Client: The target is a PqqD family protein from Bacteroidota.

Target sequence: MDFKIIFLPVGYDIKDVNNDNTDINVVLPNNKVYFGTLFTQKNIQVLMEKDEQIFFWSTDMVIVKDLSKSTIHKAIQELFDTNYLTHAFSEIGNISEVFAMYKSFEAVPYIDLSIV

Starting minibinder: MFSLFSSSSGSMSRDELLAEYRRQKVYLERMMSKFAAYVARYADEGEPIDDDVLEFSLQMIANAKERLRRMEEALQ

Folding the sequences together gives this model.
């Protein structure tokens, strides 16, 4: 298993897979946790219009076709396979530091986790 | 001189520590925002908050706050 995805703190809670953003934690077998945000193109447009912005920016941003679990998994898998995951997202710590209740990658529940 | 002083002599530069601090602050702020939205939604819908989600979320937030506190102390 190459990675595990955790939607924290509240789990997968997407209102509209075509118009939303979500923060994710990607956990790797080396016990490191990466953090980033997935946006749909529609959501970026909505957010820019809301504040009449002339540009959009975010740290650790990846733009996805939609926020379905299938699309998210495929996007992270491709970033992992191409060695770009650690450049697209920020390392925020080791599993035991970030989650406390999990000591290692093996102890982290699989990627289709709701919180708990 | 405790061994704690020795263990605190890690090789992270001040610039590296500041960058790490900013990353952890963004992470904490996003977790708190998502948690607040979660609580507000369940309150509005009248459904009880899942105790396991609540406990896990609060532990995650507490861990991130403690990491930031330690970094702030090191940056003093």
């Amino acid at each position: 298993m190459d990675f595990k995805i955790i939607f924290l703190p509240v789990g997968y809670d997407i209102k509209d897979v075509n118009n939303d953003n979500t923060d994710i934690n990607v956990v790797l077998p080396n016990n490191k946790v990466y953090f980033g945000t997935l946006f749909t193109q529609k959501n970026i447009q909505v957010l820019m219009e809301k504040d009449e912005q002339i540009f959009f920016w975010s740290t650790d941003m990846v733009i996805v076709k939609d926020l379905s679990k299938s699309t998210i998994h495929k996007a992270i898998q491709e970033l992992f396979d191409t060695n770009y995951l650690t450049h697209a997202f920020s390392e925020i710590g080791n599993i035991s530091e970030v989650f406390a209740m999990y000591k290692s990658f093996e102890a982290v529940p699989y990627i289709d986790l709701s919180i708990v | 001189m405790f061994s704690l002083f020795s263990s605190s002599s890690g090789s992270m530069s001040r610039d590296e520590l500041l960058a790490e601090y900013r990353r952890q602050k963004v992470y904490l702020e996003r977790m708190m925002s998502k948690f607040a939205a979660y609580v507000a939604r369940y309150a509005d819908e009248g459904e009880p908050i899942d105790d396991d989600v609540l406990e896990f979320s609060l532990q995650m937030i507490a861990n991130a706050k403690e990491r930031l506190r330690r970094m702030e102390e090191a940056l003093q």

Consultant: All structures and binding changes here are computational predictions, not observations.

Client: What does the swap K34→M do in the binder's first helix?

Consultant: Predicted binding is essentially unchanged, so the parent sequence stays. Lysine rests against target P9, while methionine only grazes L8, P9, T22 and D23. A positive charge seems dispensable here, at least when another slim, flexible chain takes its place.

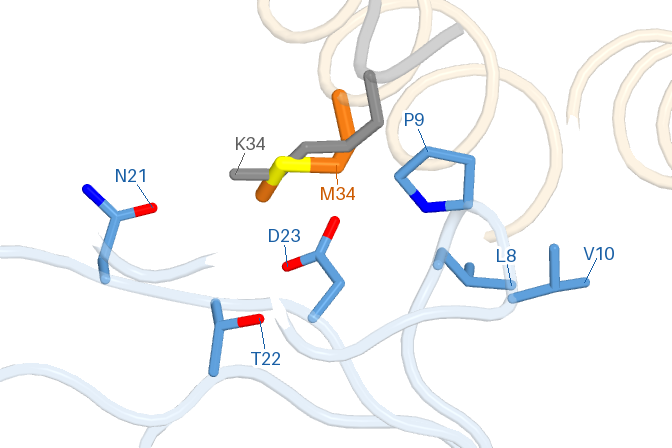
K34→M near target P9, T22 and D23, with the old side chain gray, the new one orange and target residues blue. Each close-up shows one of several predicted models, with close polar atoms joined by dashes; some don't hold up in repeat predictions, and the text doesn't count them.

Client: What about S8→R with E20→R?

Consultant: This design outperforms in silico and becomes the parent sequence. Position 8 lies in a loop and has no lasting target contact either way. In the first helix, E20 brushes target E91 and I92, while R20 holds no steady contact. Removing a negative charge near E91 may help, but neither swap can be credited separately.

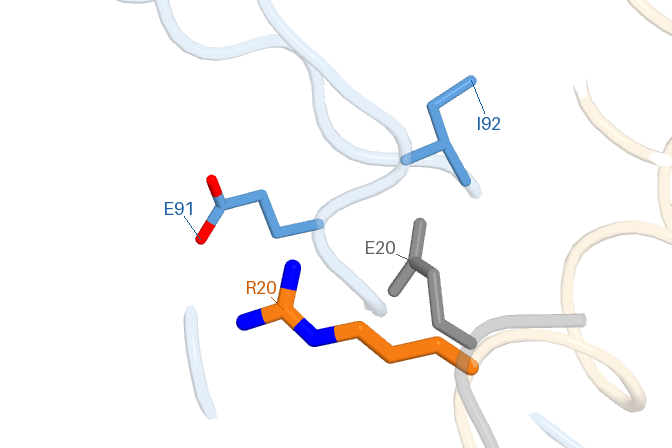
E20→R with target E91 and I92.

Client: How does K34→W fare?

Consultant: It is predicted to be very harmful and is dropped. In the current parent sequence, K34 lies against target P9 and hydrogen-bonds to N21, including its backbone. With tryptophan, the binder has no reliable placement, perhaps because the rigid rings cannot fit where lysine does.

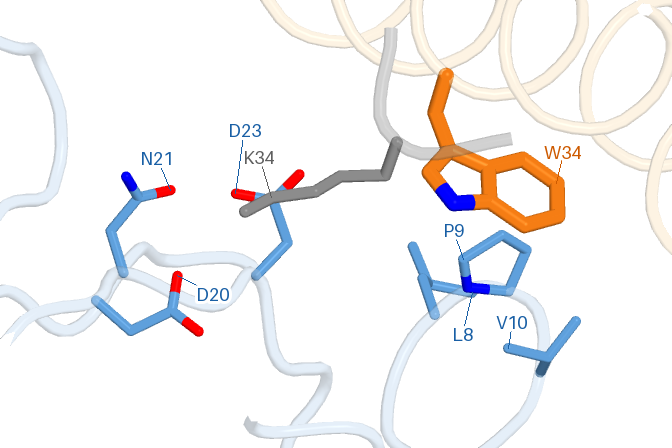
K34→W near target P9, N21 and D23.

Client: And K34→Y?

Consultant: Predicted binding is sharply reduced, and lysine stays. The model cannot place this binder with confidence, so no new contacts can be trusted. Since methionine is tolerated, aromatic bulk between target P9 and N21 is a likelier problem than lost charge.

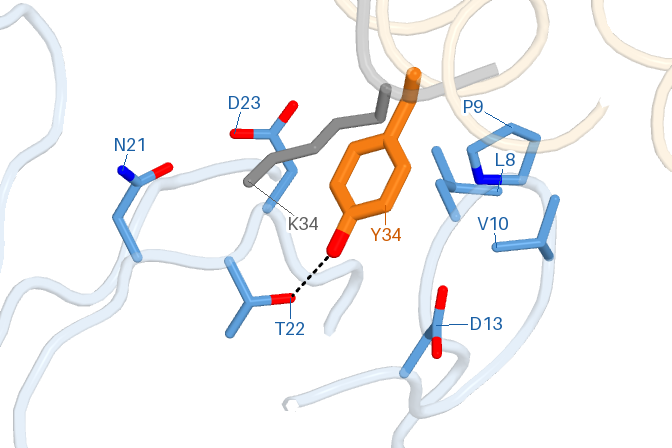
K34→Y near target P9, N21 and T22.

Client: What happens with R23→P and R41→M together?

Consultant: The design underperforms in silico and is set aside. Both sit in the first helix, where R23 leans on target S90 and R41 forms a salt bridge with D13, despite the like charge of nearby K15. The new binding mode is uncertain. Proline can disrupt a helix and methionine cannot form that bridge, so either could be responsible.

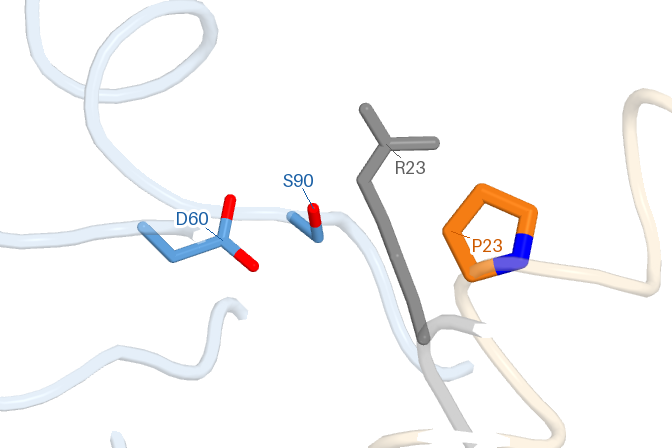
R23→P with target D60 and S90.

Client: What does F5→M do?

Consultant: It is predicted to be helpful and joins the parent sequence. Neither side chain in this loop touches the target steadily. Elsewhere, binder Q59 gains contact with target M101, while binder Q24 stops packing against I92. These indirect shifts offer no clear explanation for the gain.

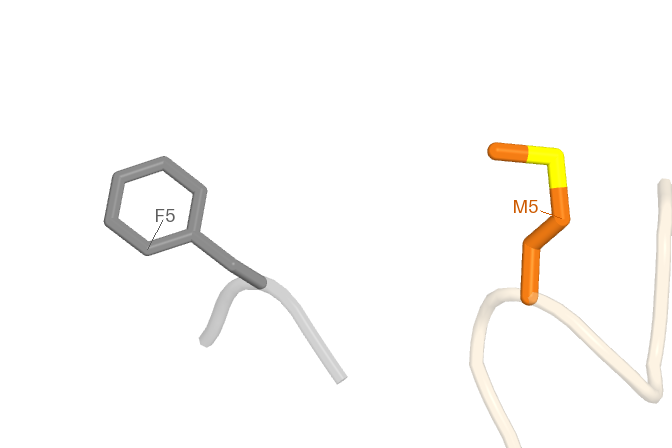
F5→M, with the old binder laid onto the new pose and no target residue close enough to draw.

Client: What about R30→Y with Q59→L?

Consultant: Predicted binding is greatly reduced, so neither is kept. R30, in the first helix, forms a salt bridge with target D23, hydrogen-bonds to N21 and T37, and lies against F35. Q59, in the second helix, touches target M101. The design has no dependable pose. Tyrosine cannot replace arginine's charge, a plausible cause, though Q59→L may contribute.

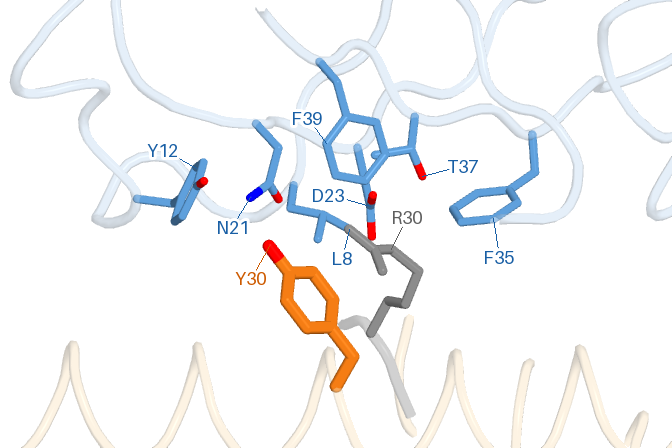
R30→Y near target N21, D23, F35 and T37.

Client: And Y27→I with R30→Y?

Consultant: This pair underperforms badly in silico and is discarded. Binder Y27, about a helical turn from R30, nestles among target L8, F35 and I92 and hydrogen-bonds to N25. Isoleucine has neither its reach nor its hydroxyl, and no convincing complex emerges. R30→Y is common to this design and the previous one, which makes it suspect without isolating it.

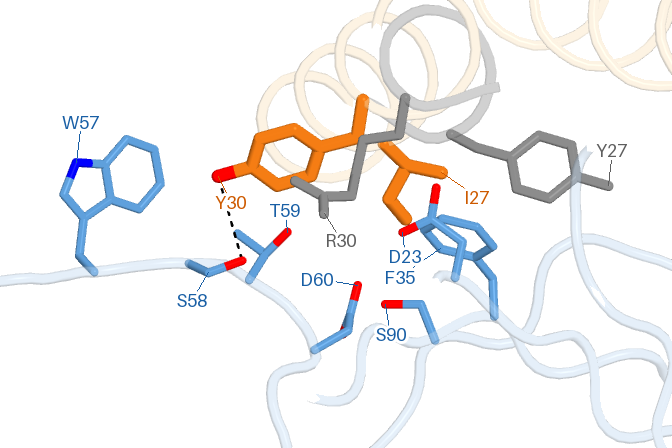
Y27→I and R30→Y near target D23, F35 and S58.

Client: How does M31→Y do?

Consultant: The swap is predicted to be very harmful, and methionine stays. From the first helix, M31 makes a hydrophobic contact with target L8. Tyrosine leaves the binder's position unresolved, possibly because a broad ring cannot follow the path of a narrow chain.

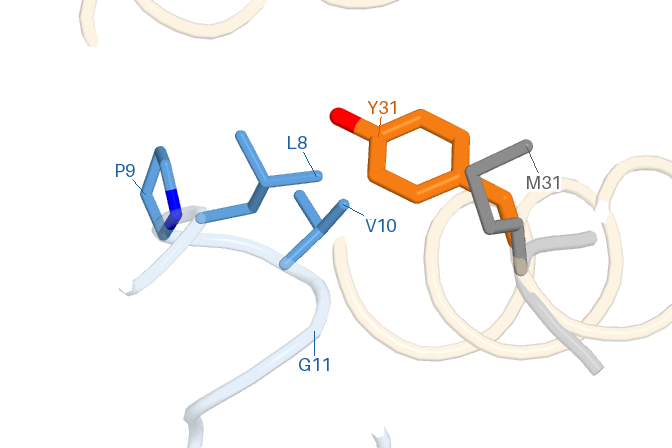
M31→Y near target L8, P9 and V10.

Client: What about Y27→L by itself?

Consultant: Predicted binding is strongly reduced, so the parent sequence stands. Leucine keeps the contact with target F35 but loses L8, I92 and the hydrogen bond to N25. Binder R30 also lets go of target F35 and its bond to T37, although binder Q24 regains packing on I92. Hydrophobicity alone appears insufficient, as tyrosine both fills this site and reaches a polar partner.

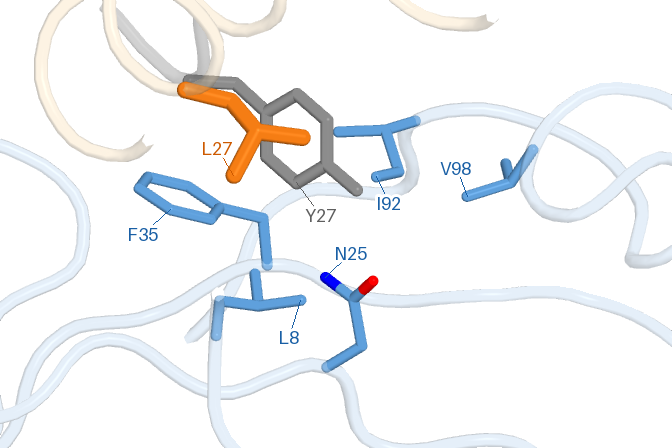
Y27→L with target L8, N25, F35 and I92.

Client: And M31→D?

Consultant: That design underperforms by a wide margin in silico and is not kept. Methionine's contact with target L8 gives way to no trustworthy arrangement at all. Aspartate is short and charged, probably a poor partner for a leucine.

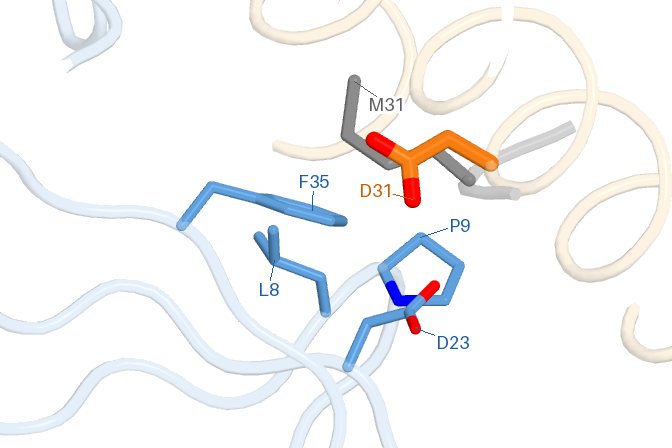
M31→D near target L8, P9 and D23.

Client: What does Q24→N do?

Consultant: Predicted binding is improved, giving a new parent sequence. This first-helix residue keeps its hydrogen bond to the backbone of target I92 and now packs against I92 too. Binder R20 gains a salt bridge with target E91 and contact with I92, and binder N63 takes over R67's bond to the E97 backbone, though binder F56 loses target F99. The shorter amide may let the helix sit more snugly on this strand.

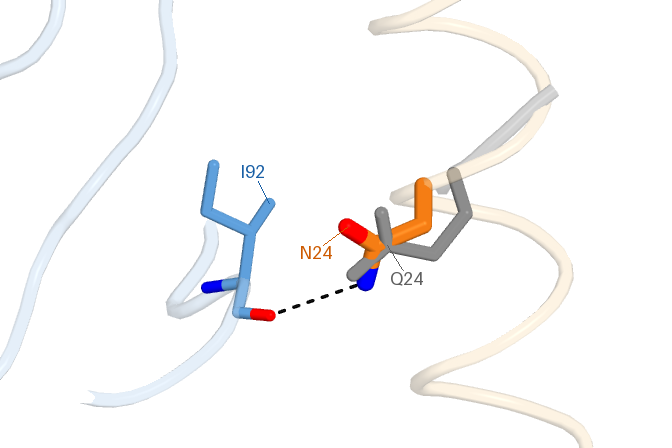
Q24→N with target I92.

Client: What about M31→L?

Consultant: It is predicted to be highly harmful and is dropped. Leucine touches target L8 and P9, just as methionine now does, so local contacts do not explain the result. Farther away, bonds rearrange, and binder R67 loses its salt bridge with target E97 and its bond to the I92 backbone. A branched chain may shift how the helices sit. Together with the tyrosine and aspartate results, this suggests a need for methionine's particular shape.

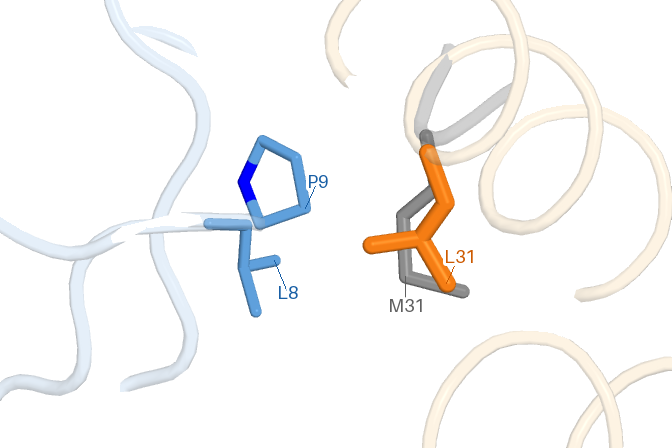
M31→L with target L8 and P9.

Client: How do R23→M and S57→L fare together?

Consultant: They underperform heavily in silico, and neither goes forward. M23 keeps arginine's contact with target S90 and adds F35, T59 and D60. In the second helix, however, S57 touches target P9 and hydrogen-bonds to its backbone, whereas L57 has no stable contact. Binder R30 and K34 also lose bonds to target N21. Losing the serine may loosen the hold on these loops, though the swaps cannot be separated.

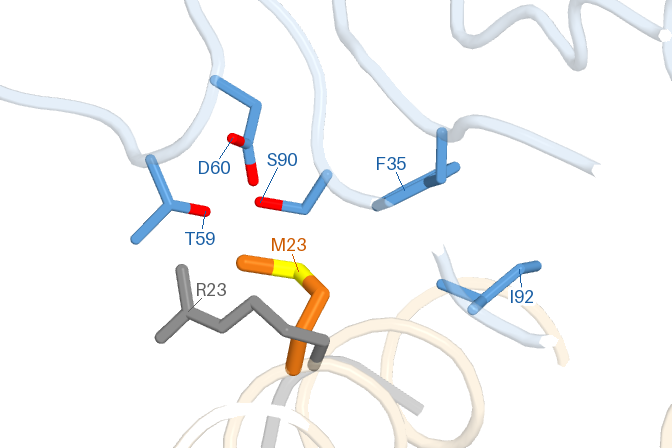
R23→M with target F35, T59, D60 and S90.

Client: What about K34→R?

Consultant: It is predicted to be harmless but brings no clear gain, so lysine remains. Arginine preserves the contacts with target P9 and N21, touches T22 and adds a salt bridge with D23. Meanwhile binder R30 loses its bond to N21, which may offset those additions.

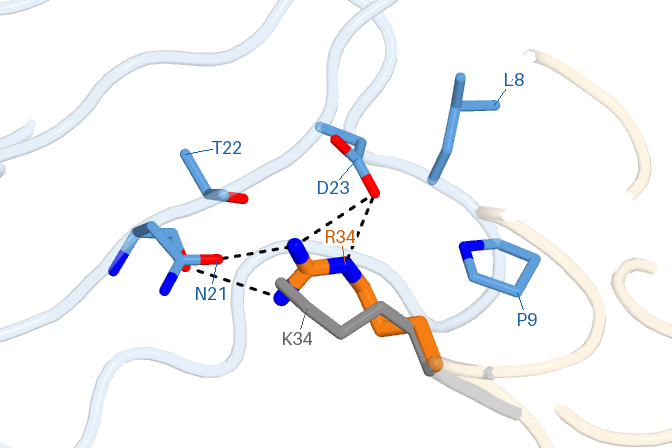
K34→R with target P9, N21, T22 and D23.

Client: And V53→L with S57→E?

Consultant: Predicted binding is much reduced, and the parent sequence holds. These second-helix residues trade partners: position 53 moves from target V10 to P9, and position 57 from P9 to V10, giving up its backbone hydrogen bond. Binder M31 and K34 lose P9 too, despite some new contacts elsewhere. Larger side chains may crowd this loop, though neither swap is isolated.

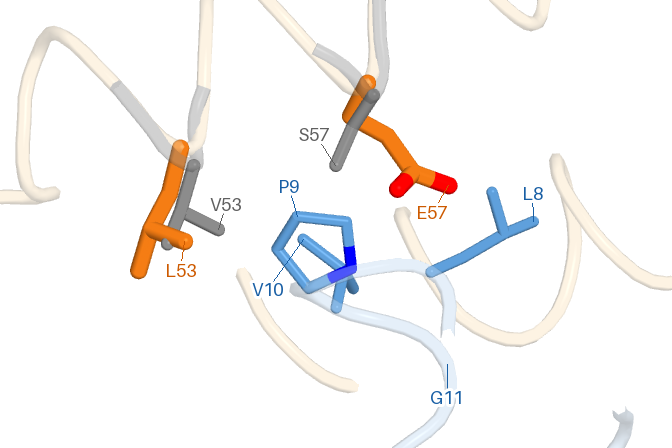
V53→L and S57→E with target L8, P9, V10 and G11.

Client: What happens with A19→E and K34→R?

Consultant: Predicted binding is improved, and both enter the parent sequence. R34 makes the same contacts as it does alone, including the salt bridge with target D23, and binder R30 again loses N21. Since K34→R alone is neutral, the gain points to A19→E or to the combination. Position 19 has no steady target contact before or after. Glutamate might stabilize the first helix by pairing with binder R23, but that is conjecture.

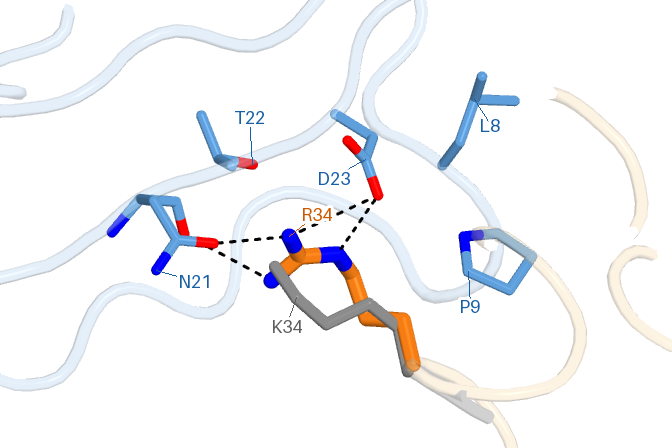
K34→R with target L8, P9, N21, T22 and D23.

Client: What does L54→V do?

Consultant: Predicted binding is about the same, so leucine stays. Neither residue at this second-helix position engages the target steadily. Binder R34 gains packing against target D23 while binder Y38 loses D13, with little apparent net effect.

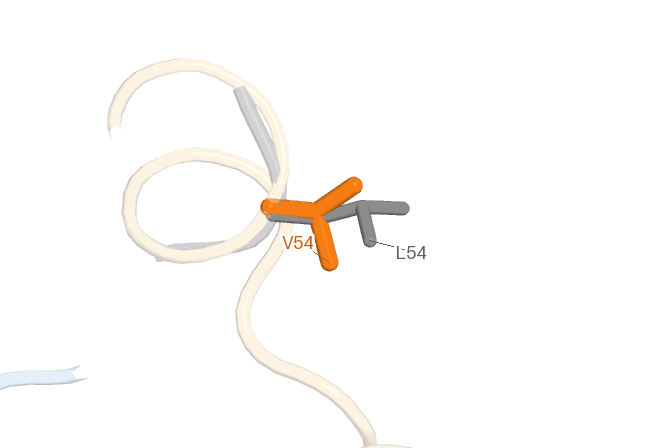
L54→V, with no target residue close enough to draw.

Client: Which design is best overall?

Consultant: The one carrying F5→M, S8→R, A19→E, E20→R, Q24→N and K34→R. It far outperforms the starting sequence in silico, and its interface is predicted with confidence.

Final sequence: MFSLMSSRSGSMSRDELLERYRRNKVYLERMMSRFAAYVARYADEGEPIDDDVLEFSLQMIANAKERLRRMEEALQ

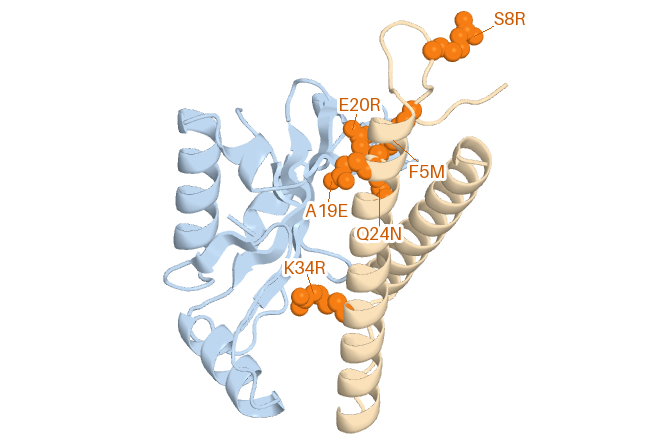
The final complex, with the target pale blue, the binder pale orange and side chains that differ from the start as orange spheres.

Client: So what does this target want from a binder?

Consultant: The predictions favor a first helix built around Y27, whose ring meets target L8, F35, I92 and V98 while it hydrogen-bonds to N25, and M31, whose unbranched chain lies against L8 and P9. Beside them, R30 pairs with target D23, though its importance is inferred from combined swaps. Position 34 suits a slim, flexible side chain: arginine, lysine or methionine. Toward the ends of the helix, the short amide of N24 fits target I92, and R20 and R41 pair with E91 and D13.

On the second helix, the predictions favor keeping the small V53 and S57 against target V10 and P9, again on evidence from combined swaps. Binder F56, Q59 and M60 cover target F99 and M101, and N63 and R67 bond around E97, but their individual contributions are untested.

The predictions argue against aliphatic replacements for Y27, a ring, branch or acid at 31, and aromatic rings at 34. More tentatively, they disfavor tyrosine at 30, proline at 23 and larger residues at 53 and 57. They favor preserving that close-fitting center and seeking gains through small adjustments around it.